Shaping a nanobody against a bacterial histidine kinase

The target is a bacterial histidine kinase, or possibly one domain of it. The site is a stretch of strands and neighbouring loops where hydrophobic side chains lie among acidic and other polar ones.

Target sequence: MIDFIARNFQDNHLAGLLIGKYYRAKELGLELIFDPACFVDRLPTALSHNEWISIVGNLLDNAYNASLRQPQGSKQIECLINSDGQEVIIEIADQGCGIDEALRDRIFERGVTSSASKDHGIGLWLVRSYVEQAGGSIVVENNIPFGTIFTLYIPLTRDEHHG

Starting nanobody: QVQLQESGGGLVQPGGSLRLSCAASGRTDGIRTMSWFRQAPGKEREFVATAYTLSDSTFYADSVQGRFTVSRDNAKNTVYLQMNSLKPEDTAVYYCAIQVFLSSPSSALYWGQGTQVTVSS

A model of the two together, with the target as the first chain:
Amino acid sequence: MIDFIARNFQDNHLAGLLIGKYYRAKELGLELIFDPACFVDRLPTALSHNEWISIVGNLLDNAYNASLRQPQGSKQIECLINSDGQEVIIEIADQGCGIDEALRDRIFERGVTSSASKDHGIGLWLVRSYVEQAGGSIVVENNIPFGTIFTLYIPLTRDEHHG
Amino acid sequence: QVQLQESGGGLVQPGGSLRLSCAASGRTDGIRTMSWFRQAPGKEREFVATAYTLSDSTFYADSVQGRFTVSRDNAKNTVYLQMNSLKPEDTAVYYCAIQVFLSSPSSALYWGQGTQVTVSS
């Protein structure tokens, strides 16, 4: 796994984060699985390394927490982070408890969290804030058989609103 | 576009066996999961079994654990459901479902048309 991350992620900060999250998943009884198509040469220029680390870190922590709250679900989290030279795409899919329909439109609001969560409802709010700062977008969908898929589209260079 | 073709349903006696197949065709790159669901009359569609492509593992609903086996043939993009020790409560329309990793918000989930399984003496 370390060799795969080092080979496919050219940014050492992102690679270090992913290695750390991989072992953290194992400590929690979870499995972080990277799609073979994972590859990132360069990170988006509109975000600092810390902001990038925060996006990916908070999405993975959210997936880990959701997975731990679904004792009947698979303990697998699937991660795809890929760059096509125009944008970075992040897909993180868990088999966890899912998102209550009543909360779906509010999960990115500051302080909105499941009652049992220790994330204090800040992680997803930060993710949205940084993605918007970079001119990107976020999609949230149901996973099967359980859980949630987060998909982020972040342009490598900030579009200065040409239109 | 992914098209799904189920087969193998039918009428069987309690304790009998059936093997369902679902072949995927079209744009099959990035298949993440190949799953079986079922729906009995007047009930909601429920999960039966999943085969994961990345981890090469399987996952089952409690109601079928030990009796059903899901498997796949990646070369044929086909998922199978071997159903043993069938019970009347297994009577349902069985649906194949395939989840594909997407780079866009368009539908990532494809459903087959279903195949009827009836377990009756």

Numbering runs sequentially along each chain, not by an antibody scheme. Every structure and binding effect here is computed, not measured. Each trial mutates the template, the best binder so far, and is compared with it.

What happens if Ser35 to Gly in CDR1 joins Ser55 to Ile, Ser57 to Gly and Phe59 to Ser in CDR2?

Prediction: A large negative effect, with no reliable model of the complex. In the template, Ser55 and Ser57 hydrogen-bond to target Gln76, Phe59 rests against target Gln72, Gly73, Ser74 and Phe146, and Ser35 makes little contact. CDR2 probably loses several supports at once.

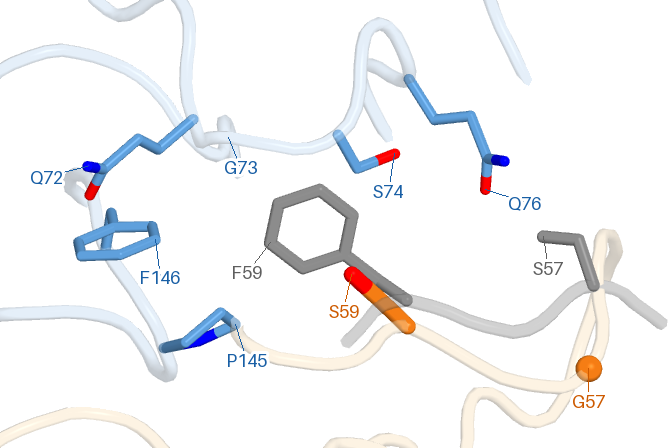
Phe59 to Ser and Ser57 to Gly near target Ser74, Gln76 and Phe146, with old side chains gray, new ones orange and target residues blue. Each close-up shows one of several predicted models, with close polar atoms joined by dashes; the text goes by what most predictions agree on, which may be fewer bonds.

What about Tyr52 to Val in CDR2 with Phe101 to Tyr in CDR3?

Prediction: The pair is expected to hurt greatly. Tyr52 lies against target Ser74 and hydrogen-bonds to Gln95, while Phe101 meets target Asp35, Leu80 and Glu91. The mutant cannot be placed reliably, and we cannot separate the lost ring from the added hydroxyl.

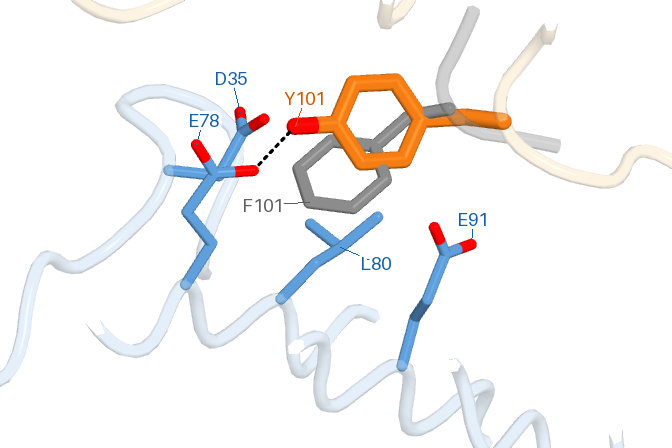
Phe101 to Tyr near target Asp35, Leu80 and Glu91.

How do Leu54 to Asn in CDR2 and Leu102 to Trp in CDR3 fare?

Prediction: They are predicted to weaken binding sharply, leaving the binder's position uncertain. Leu54 sits against target Ile33, Asp35 and Glu78, and the backbone of Leu102 hydrogen-bonds to target Glu91. A polar amide may suit that isoleucine poorly, or the tryptophan may be too bulky.

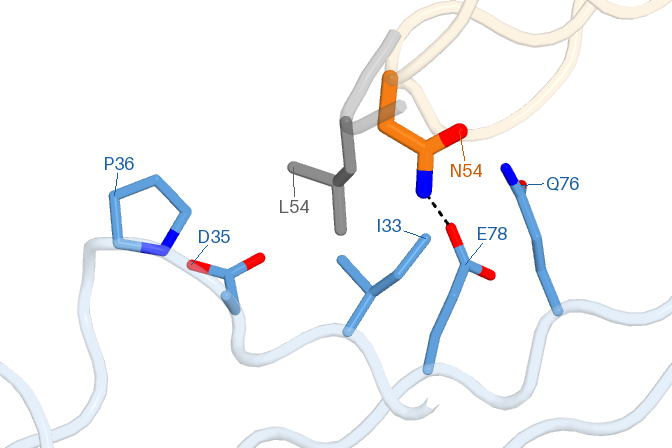
Leu54 to Asn near target Ile33, Asp35 and Glu78.

Suppose we pair Thr33 to Asn in CDR1 with Phe101 to Met?

Prediction: This is expected to help, and it becomes the template. Thr33 only grazes target Ile144, whereas Asn33 nestles against it and hydrogen-bonds to its backbone and to target Asn143. Met101 keeps target Glu91 and trades Asp35 and Leu80 for Ile149, which binder Gln99 now reaches too. The amide's bonds are a plausible cause, though neither mutation is tested alone.

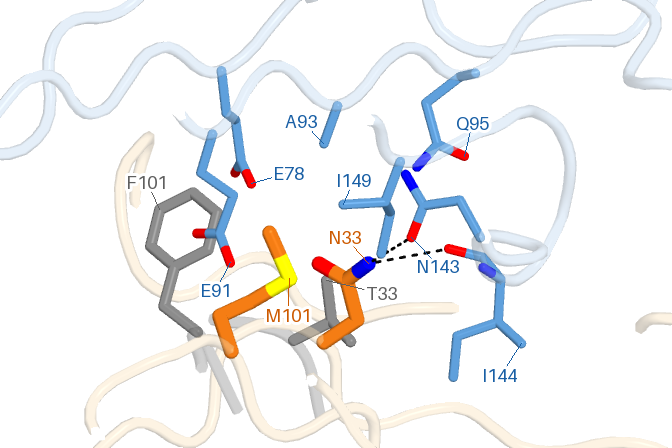
Phe101 to Met and Thr33 to Asn near target Glu91, Asn143, Ile144 and Ile149.

What does removing a hydroxyl, Tyr52 to Phe, do?

Prediction: It is predicted to strengthen binding and is kept. The ring stays against target Ser74, Gln76 and Gln95, giving up the Gln95 hydrogen bond and the Pro145 contact. Elsewhere, binder Ser106 gains a backbone hydrogen bond to target Tyr153. The hydroxyl's bond may not repay the cost of stripping away its water.

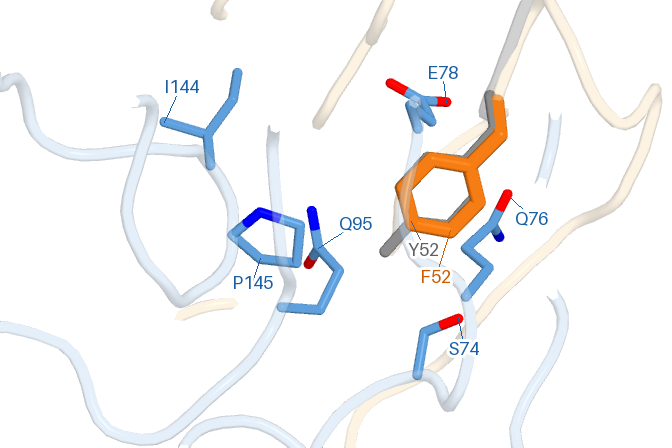
Tyr52 to Phe near target Ser74, Gln76 and Gln95.

And Thr50 to Lys in CDR2?

Prediction: The effect is negative. Thr50 touches target Pro145; lysine instead hydrogen-bonds to the backbone of target Ile144, while binder Asn33 loses its hold on target Asn143 and Ile144. The long side chain seems to displace a better partner.

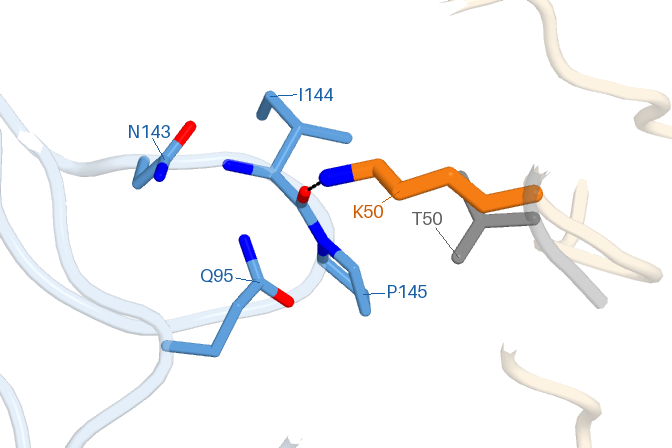
Thr50 to Lys near target Asn143, Ile144 and Pro145.

What follows from Met101 to Phe, Ser103 to Ile, Pro105 to Glu and Ser107 to Ala, all in CDR3?

Prediction: The set is expected to help and carries forward. Position 101 shifts from target Leu80 and Glu91 to Ala93 and Ile149, hydrophobic company for a ring. Position 103 moves from the edge of target Tyr153 toward Leu80 and Asn82, and Ala107 gains a backbone hydrogen bond to target Glu141. Glu105 loses proline's packing and backbone bond with target Tyr153, and binder Phe37 leaves target Ile144. Credit belongs to the group.

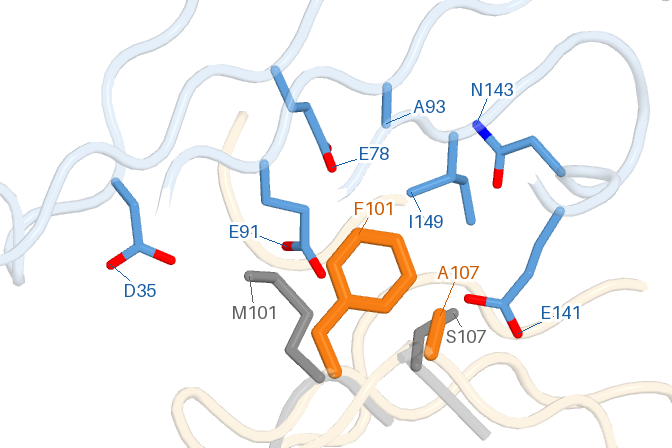
Met101 to Phe and Ser107 to Ala near target Ala93, Glu141 and Ile149.

Staying in CDR3, what of Ser104 to Thr with Ala107 to Gly?

Prediction: They are predicted to weaken binding. Position 104 remains at the fringe of target Ile89 and Tyr153, but Gly107 loses the backbone bond to target Glu141, perhaps through added flexibility. A new salt bridge from binder Arg32 to target Glu91 does not compensate.

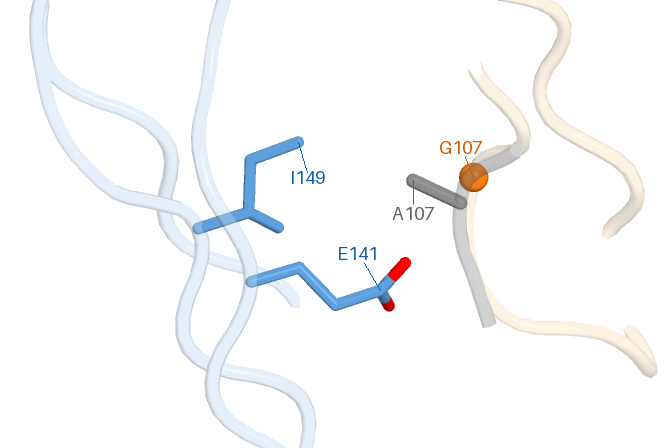
Ala107 to Gly near target Glu141 and Ile149.

How does Phe101 to Ala compare?

Prediction: It is expected to hurt. The ring's contacts with target Ala93 and Ile149 give way to a faint touch on Glu91, and binder Ser106 loses its bond to target Tyr153. A methyl group is probably too small to cover these strands.

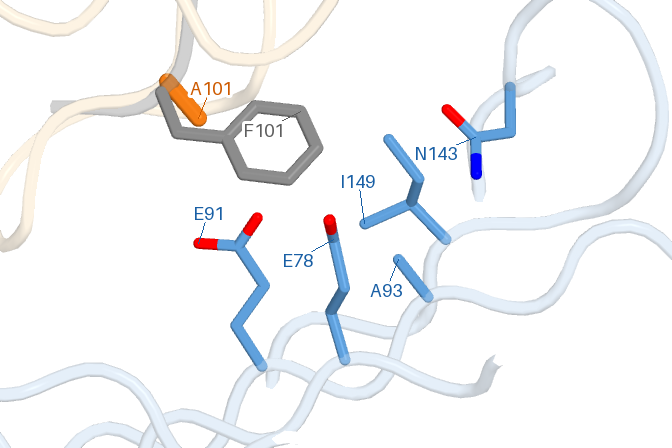
Phe101 to Ala near target Glu91, Ala93 and Ile149.

What if one trial combines Leu54 to Val and Phe59 to Gly with CDR3's Ala107 to Pro and Leu109 to Phe?

Prediction: The effect is strongly negative, and no dependable complex emerges. At stake are Leu54 on target Ile33, Phe59 on target Gln72 to Ser74, the Ala107 backbone bond to target Glu141, and Leu109 on target Ile144. Lost packing, a constrained backbone or added bulk could each contribute.

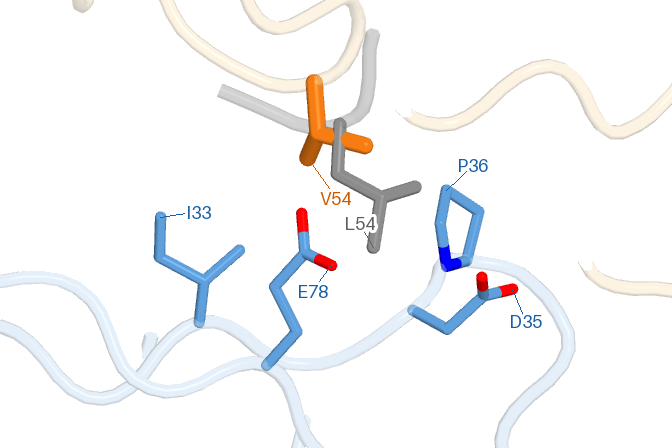
Leu54 to Val near target Ile33, Asp35 and Glu78.

Where do Leu54 to Tyr and Ala107 to Val lead?

Prediction: Binding is predicted to weaken greatly. Tyr54 keeps target Asp35 but exchanges Ile33 and Glu78 for Pro36. Val107 retains the bond to target Glu141 and adds Ile149. Despite gains elsewhere, binder Asn33, Phe47 and Phe52 lose packing along target Ile144 to Phe146, suggesting that the larger residues shift the binder.

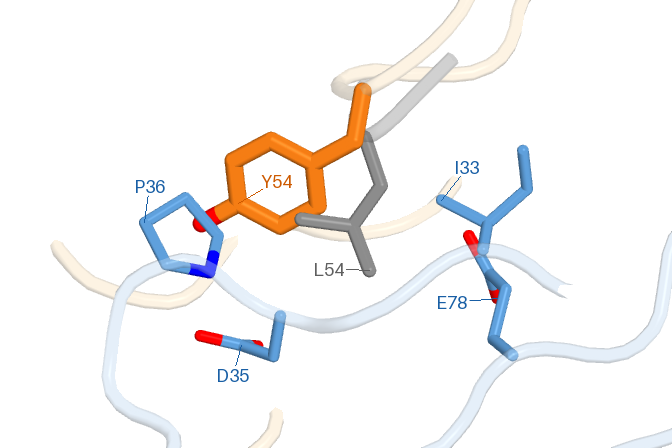
Leu54 to Tyr near target Ile33, Asp35 and Pro36.

What would you expect from Ser55 to Arg?

Prediction: It is expected to hurt badly. Arginine stays against target Ile33 and forms a salt bridge with Glu31, but serine's hydrogen bond to target Gln76 disappears. Binder Asn33, Phe52 and Ser106 also lose interactions. A charge pair apparently cannot replace the close fit of a small hydroxyl.

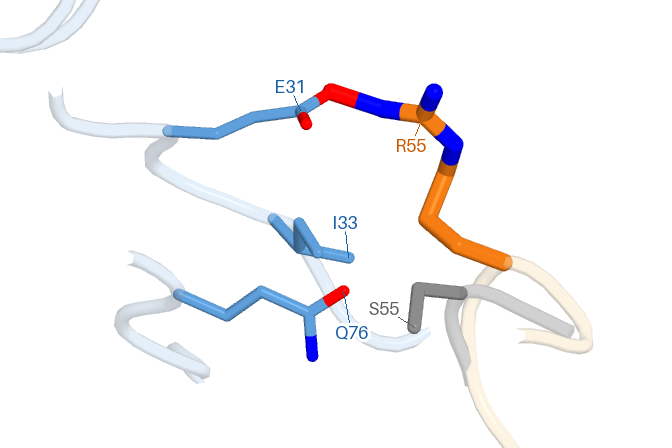
Ser55 to Arg near target Glu31, Ile33 and Gln76.

How about Ser106 to Gly with Leu109 to Val in CDR3?

Prediction: The effect is positive, and both join the template. Gly106 gives up the backbone bond to target Tyr153, while Val109 keeps leucine's contact with target Ile144. Binder Arg32 gains a salt bridge to target Glu91, and binder Phe101 gains target Leu80 and Thr151, although binder Asn33 and Phe52 lose some contacts. Smaller residues may let CDR3 settle onto the strands.

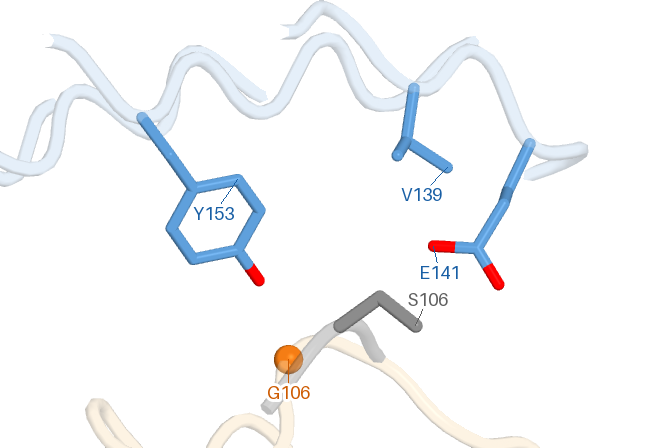
Ser106 to Gly near target Val139, Glu141 and Tyr153.

What comes of Phe52 to Asn with Ala107 to Trp?

Prediction: A large negative effect, with no trustworthy bound arrangement. Phe52 covers target Ser74, Gln76 and Gln95, and Ala107 now sits against target Ile149. The pair may leave a gap in one place and crowd the other.

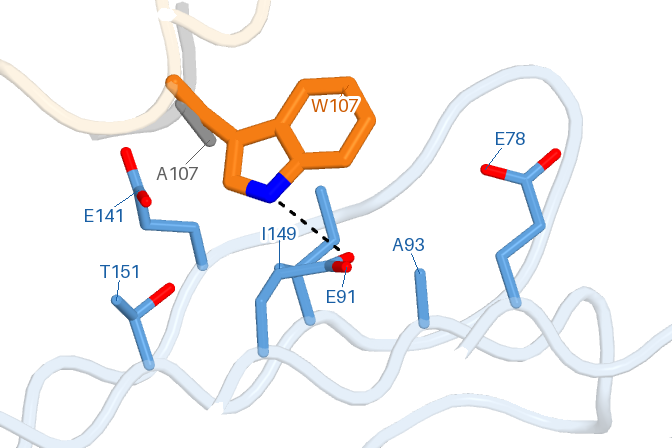
Ala107 to Trp near target Glu141, Ile149 and Thr151.

What does Phe59 to Leu do?

Prediction: Binding is predicted to stay about the same, and the template keeps Phe59. Leucine holds target Gly73 and Ser74 and swaps Gln72 for Phe146. Hydrophobic bulk seems sufficient here, even without a ring.

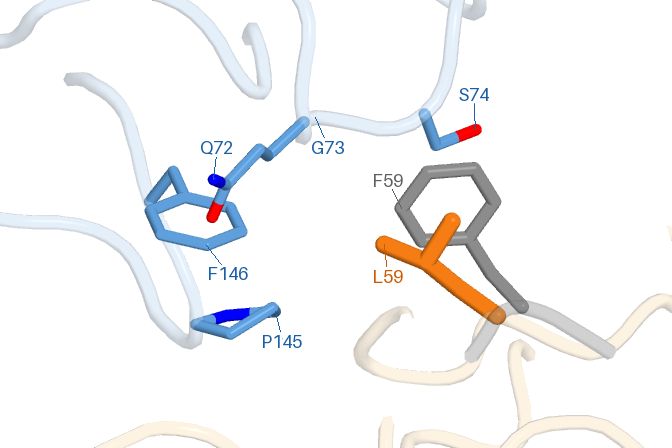
Phe59 to Leu near target Gln72, Gly73, Ser74 and Phe146.

And Phe101 to Trp?

Prediction: This is predicted to weaken binding. Tryptophan keeps target Leu80 and Glu91, hydrogen-bonds to the latter, and trades Thr151 for Ile89. Binder Ile103, however, loses target Leu80, so the larger ring may gain its place at a neighbour's expense.

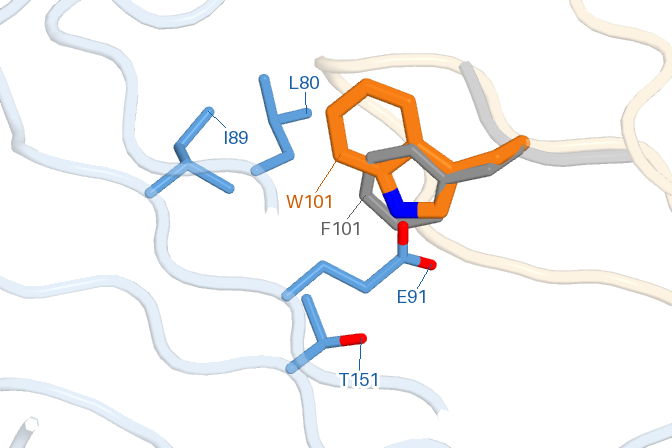
Phe101 to Trp near target Leu80, Ile89, Glu91 and Thr151.

How do Gln99 to Asn and Gly106 to Tyr in CDR3 fare?

Prediction: They are expected to hurt. The shorter Asn99 keeps target Ile144 but loses Ile149. Tyr106 lies against target Val139 and Tyr153, where glycine offers little, and binder Asn33 and Phe101 gain packing. Yet binder Arg32 loses its salt bridges to target Glu78 and Glu91, and binder Ser55 leaves target Ile33, which may outweigh those gains.

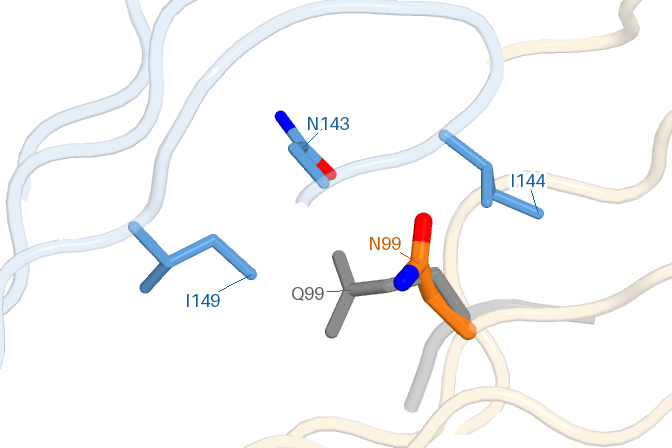
Gln99 to Asn near target Asn143, Ile144 and Ile149.

What if Phe52 to Asn comes with Phe101 to Ile?

Prediction: The effect is strongly negative. Asn52 hydrogen-bonds to target Glu78 instead of covering Ser74, Gln76 and Gln95. Ile101 makes only glancing contacts, where phenylalanine presses on target Leu80, Glu91 and Thr151, and binder Arg32 loses its bridge to target Glu91. Removing both rings probably leaves too much surface unfilled.

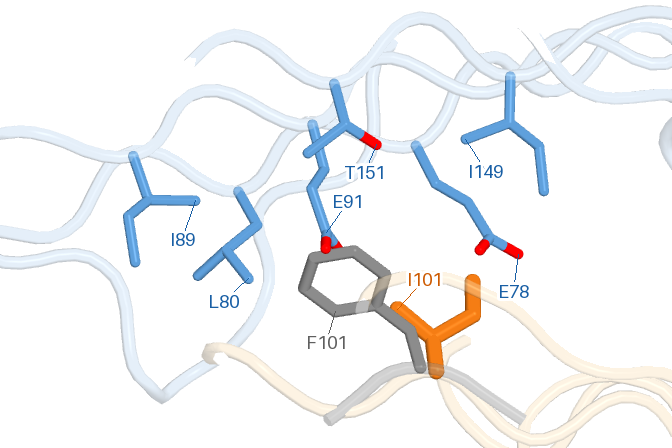
Phe101 to Ile near target Leu80, Glu91 and Thr151.

The best design overall carries Thr33 to Asn, Tyr52 to Phe, Ser103 to Ile, Pro105 to Glu, Ser106 to Gly, Ser107 to Ala and Leu109 to Val, with Phe101 restored. Its interface is modelled with confidence, and it is predicted to bind far better than the start.

Final nanobody: QVQLQESGGGLVQPGGSLRLSCAASGRTDGIRNMSWFRQAPGKEREFVATAFTLSDSTFYADSVQGRFTVSRDNAKNTVYLQMNSLKPEDTAVYYCAIQVFLISEGAAVYWGQGTQVTVSS

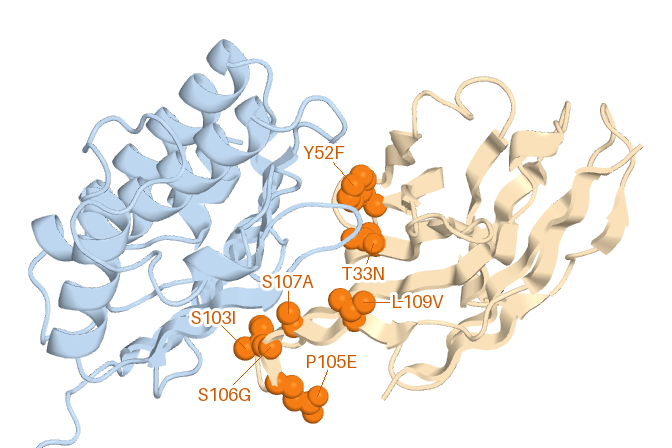
The final complex, with the target pale blue, the binder pale orange and side chains that differ from the start as orange spheres.

So what does this target want? Over its strands, the predictions favor binder Arg32 facing the acidic target Asp35, Glu78 and Glu91, with binder Phe101 and Ile103 on target Leu80. Around target Ile144 to Phe146, they favor the binder's Asn33 amide bonding to the backbone, supported by packing from framework Phe37 and Phe47 and from Thr50, Gln99 and Val109. In CDR2 they favor phenylalanine at 52, leucine at 54, serines at 55 and 57 for target Gln76, and phenylalanine or leucine at 59. Small residues appear to suit binder positions 106 and 107, though that evidence, like that for 33, 54 and 57, comes from combined mutations.

The predictions disfavor long, positively charged side chains at binder positions 50 and 55, a much smaller or larger residue at 101, and combinations that remove the ring at 52. A new hydrogen bond or salt bridge is worth weighing against the contacts it displaces.